Student: The target is a NIPSNAP domain-containing protein from Paenibacillus.

Target sequence: MRKIFVEYKIKSDYREPYLKFMSERIAAYNGQGIRIEWLEGADQAQLFVEIWHNTSEDFYLQLKKERTEELAKPTLWEPFHVWIEGGRAKIHVWEFKQVTPSSK

Starting minibinder: MSVLERFLRKWVRLYRRWWFHANPGAEPSEFDEEEAALYLKYLYMSLKYASPGEREELIRDLHRRYGMERRDVLEFIKDAKLAYD

A model of the two together, with the target as the first chain:
Amino acid sequence: MRKIFVEYKIKSDYREPYLKFMSERIAAYNGQGIRIEWLEGADQAQLFVEIWHNTSEDFYLQLKKERTEELAKPTLWEPFHVWIEGGRAKIHVWEFKQVTPSSK
Amino acid sequence: MSVLERFLRKWVRLYRRWWFHANPGAEPSEFDEEEAALYLKYLYMSLKYASPGEREELIRDLHRRYGMERRDVLEFIKDAKLAYD
């Protein structure tokens, strides 16, 4: 089982459009069977974490490009990069595997 | 026709021209009008909430990527404000 972790800080002035944008994106991906947990730092305002479920390695590689790089074909994530403190270089994207202790 | 419908009709058509200019070799079917409408909405939100300096950077980026002129971006903001605000 694979999970994708995305972390970034949102500039204060963009909080309102960010929350609207992200809620719309979560709903759209949920309709495709991809579930996103959406979290904000309990002690760090504007620090957000996304945990993506029901994904693949190919999906991860594409998402990482869309979230962290300027692509020739812009995606819906392109306007989002403006909202990030430190810009797209400060969007961190990792893939994690479930640790399965020896099950015997 | 609603203000939003007139806005989308105009700006999706203009964006389509710029999109194909920025993506030479793309097939006509690769342009998704629904996704374009969403992109334009979020582009407006970026422009609306931008500081003056951030807005200038966005205008330069749009010109670099799509060939959009400054006057087109300013008209877009004005039209989008009527449609979304």

Tutor: All structures and binding effects here are computed, not measured, and could be mistaken.

Student: The first round changes binder Ser46 to Trp. True or false: this variant would outperform the starting design, our template for now.

Tutor: False, it is predicted to underperform by a wide margin. Ser46, on the binder's second helix, hydrogen-bonds to target Trp83 and the backbone of Pro79. Trp trades those bonds for contact with target Pro79, Val82 and Trp83. The spot probably suits a small hydroxyl group better than a bulky ring.

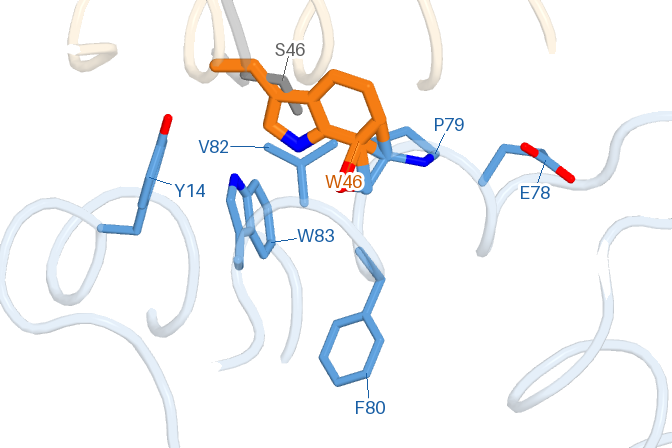
Ser46 to Trp near target Pro79, Val82 and Trp83, with the old side chain gray, the new one orange and target residues blue. Throughout, dashed lines are the polar contacts of just the one model drawn; the text counts only contacts that most of the models share.

Student: Relative to the template, is the Tyr42 to Arg variant a tighter or a looser binder?

Tutor: Much looser, by prediction. Tyr42, on the same helix, lies against target Phe21, Leu76 and Pro79 and hydrogen-bonds to Glu24 and Arg25. Arg bonds instead to the target backbone at Thr75, Leu76 and Glu78, and binder Lys41 loses its salt bridge to target Glu24. A positive charge seems costly in such oily surroundings.

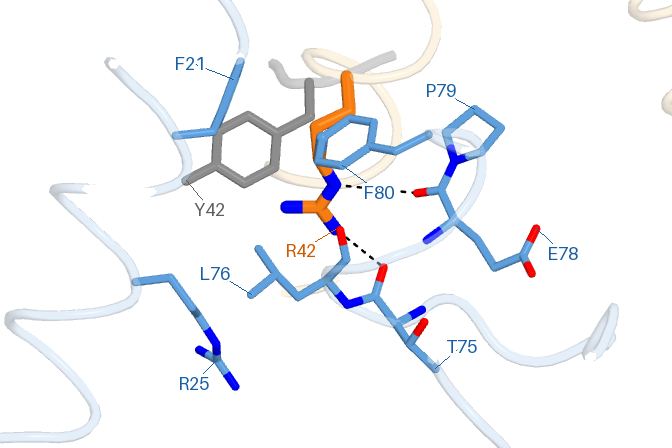
Tyr42 to Arg, with target Phe21, Arg25, Leu76 and Pro79.

Student: Tighter or looser binding after Tyr42 to Lys?

Tutor: Far looser is the prediction. The complex cannot be modelled reliably, so there are no new contacts to interpret, but the result fits the idea that this patch disfavors a positive side chain.

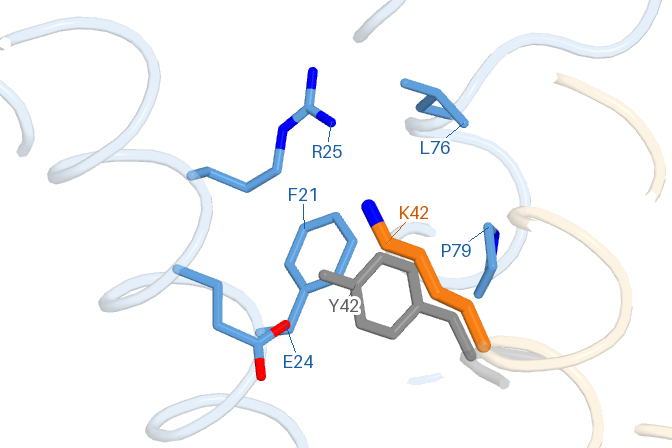
Tyr42 to Lys, with target Phe21, Glu24, Leu76 and Pro79.

Student: Would you expect Tyr39 to Leu to help the binder engage the target?

Tutor: Yes, it should help according to the predictions, and this variant becomes the template. Both side chains rest on target Pro79 from the second helix, while binder Tyr66 loses touch with target Pro74. The contacts don't explain the gain, though the smaller Leu may fit the proline ring more comfortably.

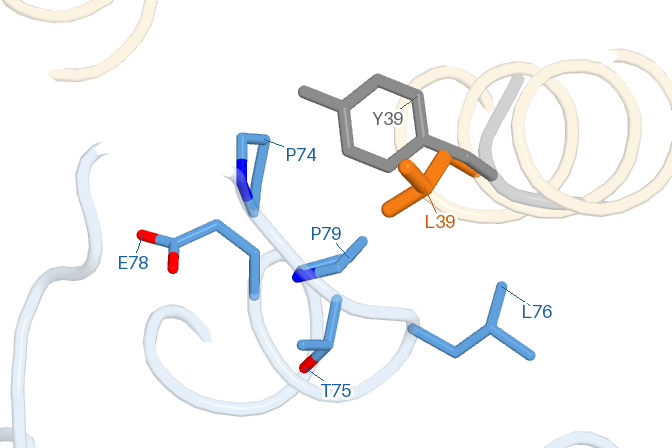
Tyr39 to Leu beside target Pro79 and Leu76.

Student: Tell me what Asp61 to Trp does to affinity.

Tutor: It raises predicted affinity, so Trp61 joins Leu39 in the template. Asp61, on the third helix, makes no lasting contact, whereas Trp reaches target Glu78, His81 and Val82. Binder Trp18, Asn23 and Leu39 also gain contacts. The broad ring probably covers unused surface, and removing a negative charge near target Glu78 may help.

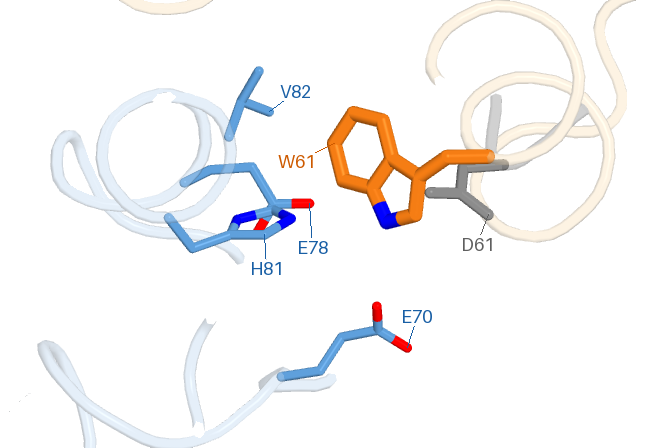
Asp61 to Trp, with target Glu78, His81 and Val82.

Student: With Trp61 to Ser and Arg65 to Tyr together, does the binder bind more tightly than the template?

Tutor: No, modelled binding is much weaker. Ser61 gives up the ring's contacts. Arg65, a turn along the helix, forms salt bridges with target Glu70 and Glu78 and a hydrogen bond to the Leu71 backbone, while Tyr only grazes Leu71. Either substitution could be responsible, or both.

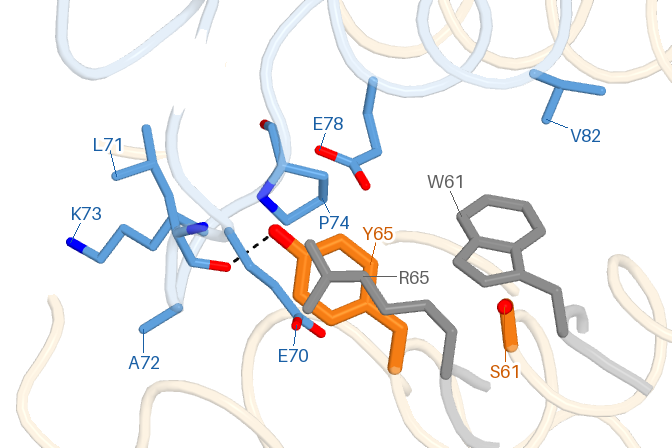
Trp61 to Ser and Arg65 to Tyr, with target Glu70, Leu71, Glu78 and Val82.

Student: True or false: Arg65 to Ala alone would outperform the template.

Tutor: False, it is expected to fall far short. Ala merely brushes target Pro74, and the salt bridges and backbone bond vanish. Binder Trp18 and Asn23 also let go of target Pro74 and Ala72, respectively. This isolates Arg65, whose long, positive side chain apparently anchors the binder at the target's acidic loop region.

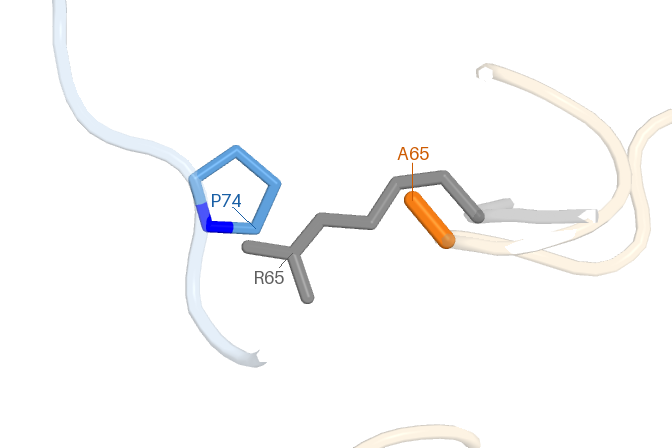
Arg65 to Ala near target Pro74, with the old binder overlaid on the new pose.

Student: Is the Tyr42 to Val variant a tighter or a looser binder?

Tutor: Neither; predicted affinity roughly matches the template, which keeps Tyr. Val loses the hydrogen bond to target Glu24 but still nestles against Phe21, Pro79 and Trp83, and adds Phe80. That suggests nonpolar contact matters more here than the ring or its hydroxyl.

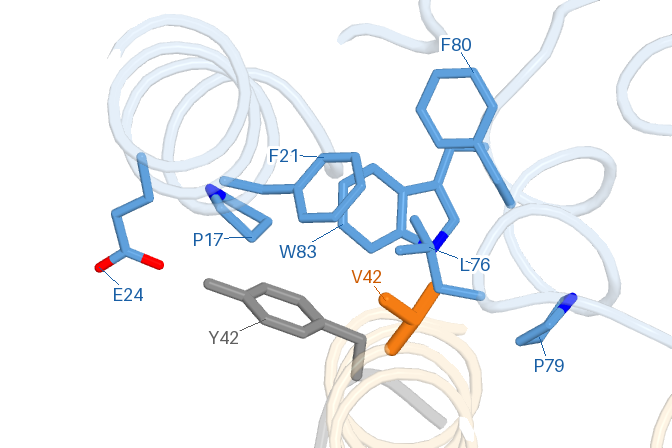
Tyr42 to Val among target Phe21, Pro79, Phe80 and Trp83.

Student: Tighter or looser after Lys41 to Met with Tyr66 to Val?

Tutor: Considerably looser, as modelled. On the second helix, Met41 escapes Lys41's likely repulsion from target Lys20 but forfeits the salt bridge to Glu24. On the third, Tyr66 lies against target Glu78 and hydrogen-bonds to it, while Val makes no stable contact. Losing these polar links probably hurts, but the blame can't be divided.

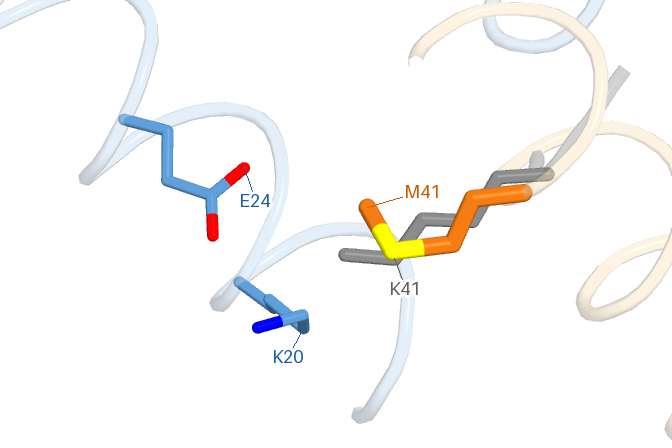
Lys41 to Met, with target Lys20 and Glu24.

Student: Would you expect Tyr42 to Arg to help on the current template, with Leu39 and Trp61 present?

Tutor: No, it is predicted to hinder engagement, though less severely than before. Arg again bonds to the target backbone at Leu76 and Glu78, and gives up Tyr's contact with Trp83 and its bond to Glu24. Since Val does without that bond, the charge remains the likelier problem.

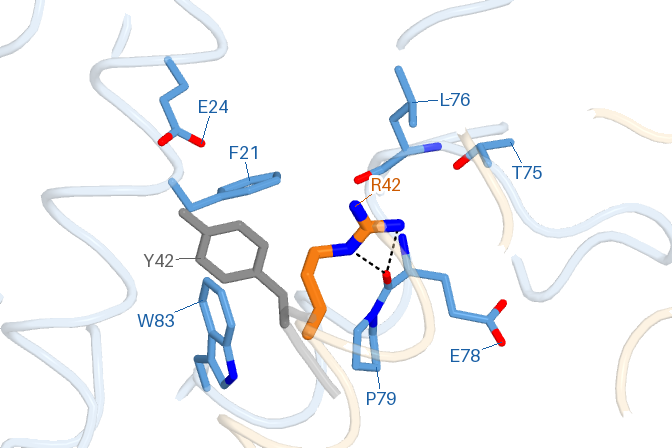
Tyr42 to Arg, with target Phe21, Glu24, Leu76, Glu78 and Trp83.

Student: Tell me what Leu38 to Glu plus Glu54 to Asp does to affinity.

Tutor: The pair raises computed affinity, and both enter the template. On the third helix, the shorter Asp54 gives up Glu's contacts with target Tyr14 and forms a salt bridge with Lys11, though it remains near the negative Asp13. On the second, Glu38 keeps Leu's contact with target Leu76 but brings a like charge near Glu24. The salt bridge is a plausible benefit, yet neither substitution is tested alone.

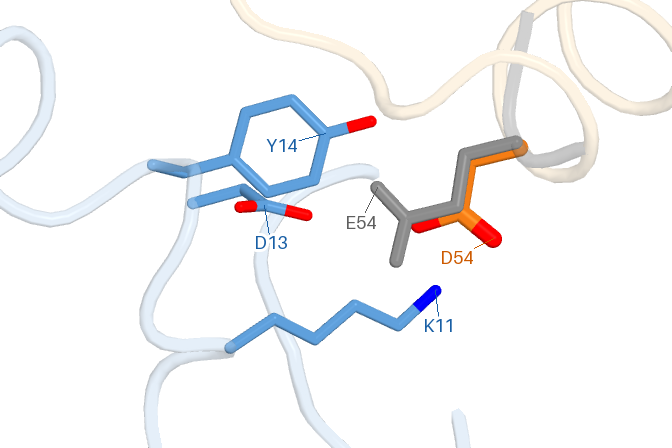
Glu54 to Asp, with target Lys11, Asp13 and Tyr14.

Student: Does the variant with Ala22 to Phe and Arg65 to Asn bind more tightly than the template?

Tutor: No, predicted binding is far weaker. Ala22, on the first helix, skims target Ala72, and Phe finds no consistent partner. Asn65, short and neutral, loses the salt bridge to target Glu78 and the bond to the Leu71 backbone. Given the Ala65 result, losing Arg could be enough to explain this, although Phe22 may contribute.

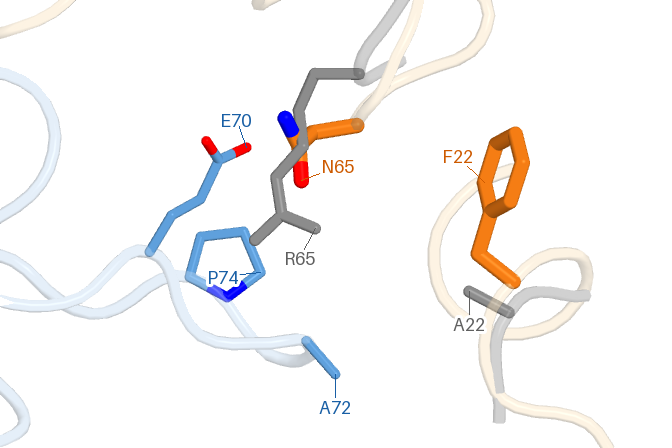
Ala22 to Phe and Arg65 to Asn near target Glu70, Ala72 and Pro74, with the old binder overlaid on the new pose.

Student: True or false: Arg64 to His would outperform the template.

Tutor: False, the two are predicted to be about level, and Arg stays. Arg64, on the third helix, forms a salt bridge with target Glu70, and His makes no lasting contact. That bridge seems to add little, perhaps because water competes for both charges.

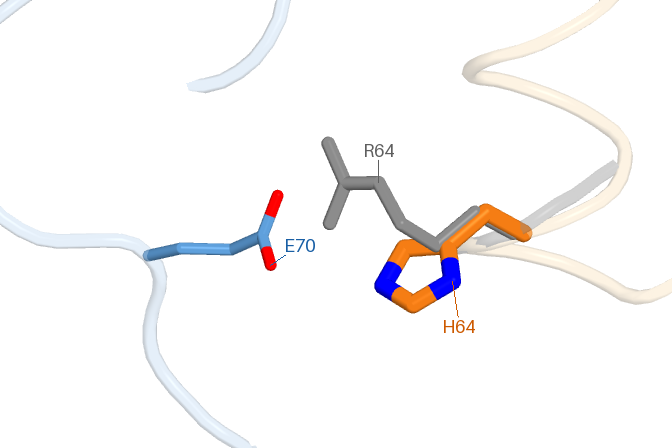
Arg64 to His, with target Glu70.

Student: Is the variant with Glu38 to Met and Ser46 to Thr tighter or looser?

Tutor: Neither; modelled affinity is close to the template's, so neither is kept. Met38 still touches target Leu76 and removes the like charge near Glu24. Thr46 preserves the hydrogen bond to target Trp83 and adds contact with Tyr14 and Val82. A small hydroxyl-bearing residue again appears to fit, though opposing effects could be cancelling.

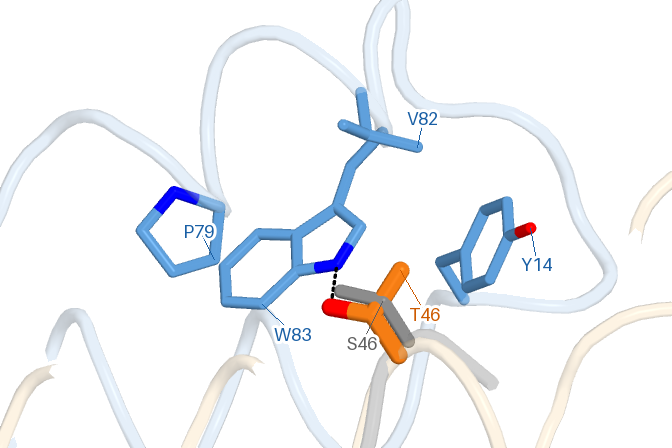
Ser46 to Thr, with target Tyr14, Val82 and Trp83.

Student: Tighter or looser after Arg64 to Leu?

Tutor: Neither, really, in the prediction, and the template stands. Like His, Leu drops the salt bridge to target Glu70 and puts nothing in its place. Two unrelated replacements now suggest that binder Arg64 is dispensable, unlike its neighbor Arg65.

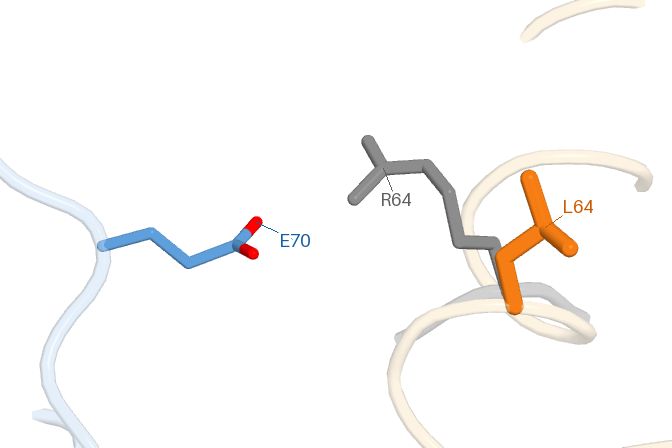
Arg64 to Leu, with target Glu70.

Student: Would you expect Ala22 to Glu to help engagement?

Tutor: No, predicted engagement seems unaffected, so Ala stays. Either side chain makes only glancing contact with target Ala72. The position probably lies at the rim of the interface, where a charge can remain in water.

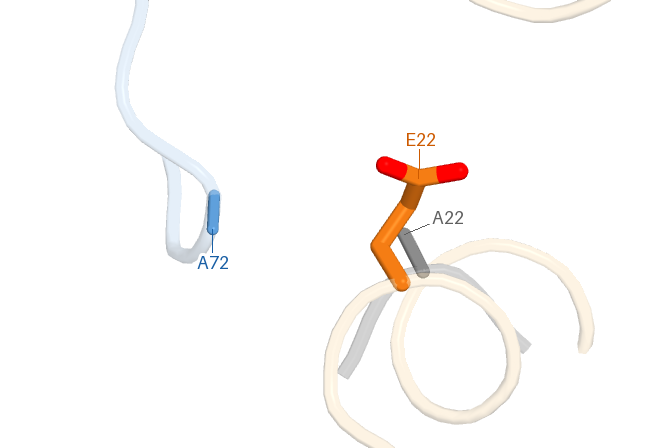
Ala22 to Glu beside target Ala72.

Student: Tell me what Tyr49 to Phe with Asp54 to Asn does to affinity.

Tutor: It leaves predicted affinity about unchanged, and the pair isn't adopted. Phe49, on the second helix, stays against target Glu16 and Pro17 but loses Tyr's hydrogen bond to Glu16 and its contact with Tyr14. Asn54 exchanges the salt bridge to target Lys11 for a hydrogen bond to Asp13 and contact with Tyr14. Relief from the like charge at Asp13 may offset the losses.

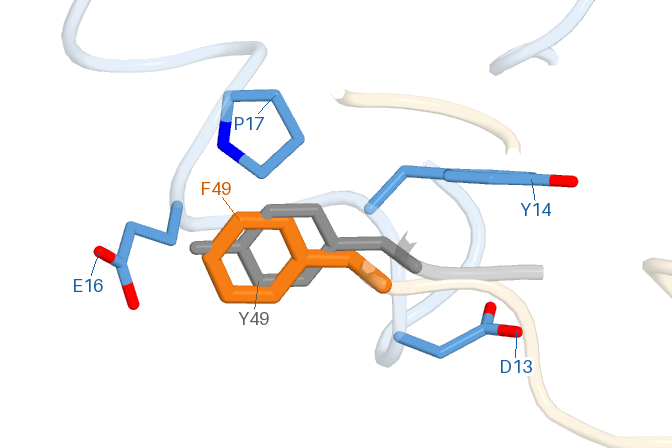
Tyr49 to Phe, with target Tyr14, Glu16 and Pro17.

Student: Which design comes out best overall?

Tutor: The template carrying Tyr39 to Leu, Asp61 to Trp, Leu38 to Glu and Glu54 to Asp. It is predicted to bind far better than the starting design, and its interface is modelled with confidence.

Final sequence: MSVLERFLRKWVRLYRRWWFHANPGAEPSEFDEEEAAELLKYLYMSLKYASPGDREELIRWLHRRYGMERRDVLEFIKDAKLAYD

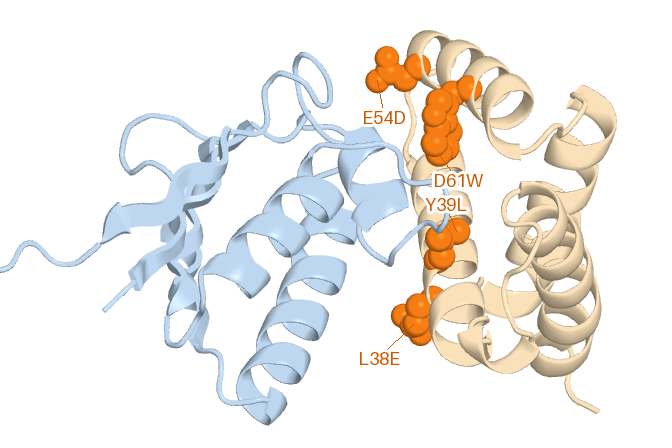
The whole final complex, with the target pale blue, the binder pale orange and side chains that differ from the start as orange spheres.

Student: So what does this target want from a binder?

Tutor: The predictions favor nonpolar contact from the binder's second helix with the target surface around Phe21, Pro79 and Trp83. Binder position 42 takes Tyr or Val, position 39 does better with Leu than Tyr, and position 46 appears to suit a small side chain that can hydrogen-bond to target Trp83.

On the third helix, they favor Trp at 61, lying over target Glu78, and Arg at 65, reaching target Glu70, Glu78 and the Leu71 backbone. Binder Glu38 and Asp54 are favored as a pair, though each can be replaced alongside another substitution with little predicted change. Binder position 64 is tolerant, and 22 accepts Ala or Glu.

The changes to avoid, on these predictions, are a positive charge at binder position 42, a bulky ring at 46, replacing Arg65, and giving up Lys41 and Tyr66 together.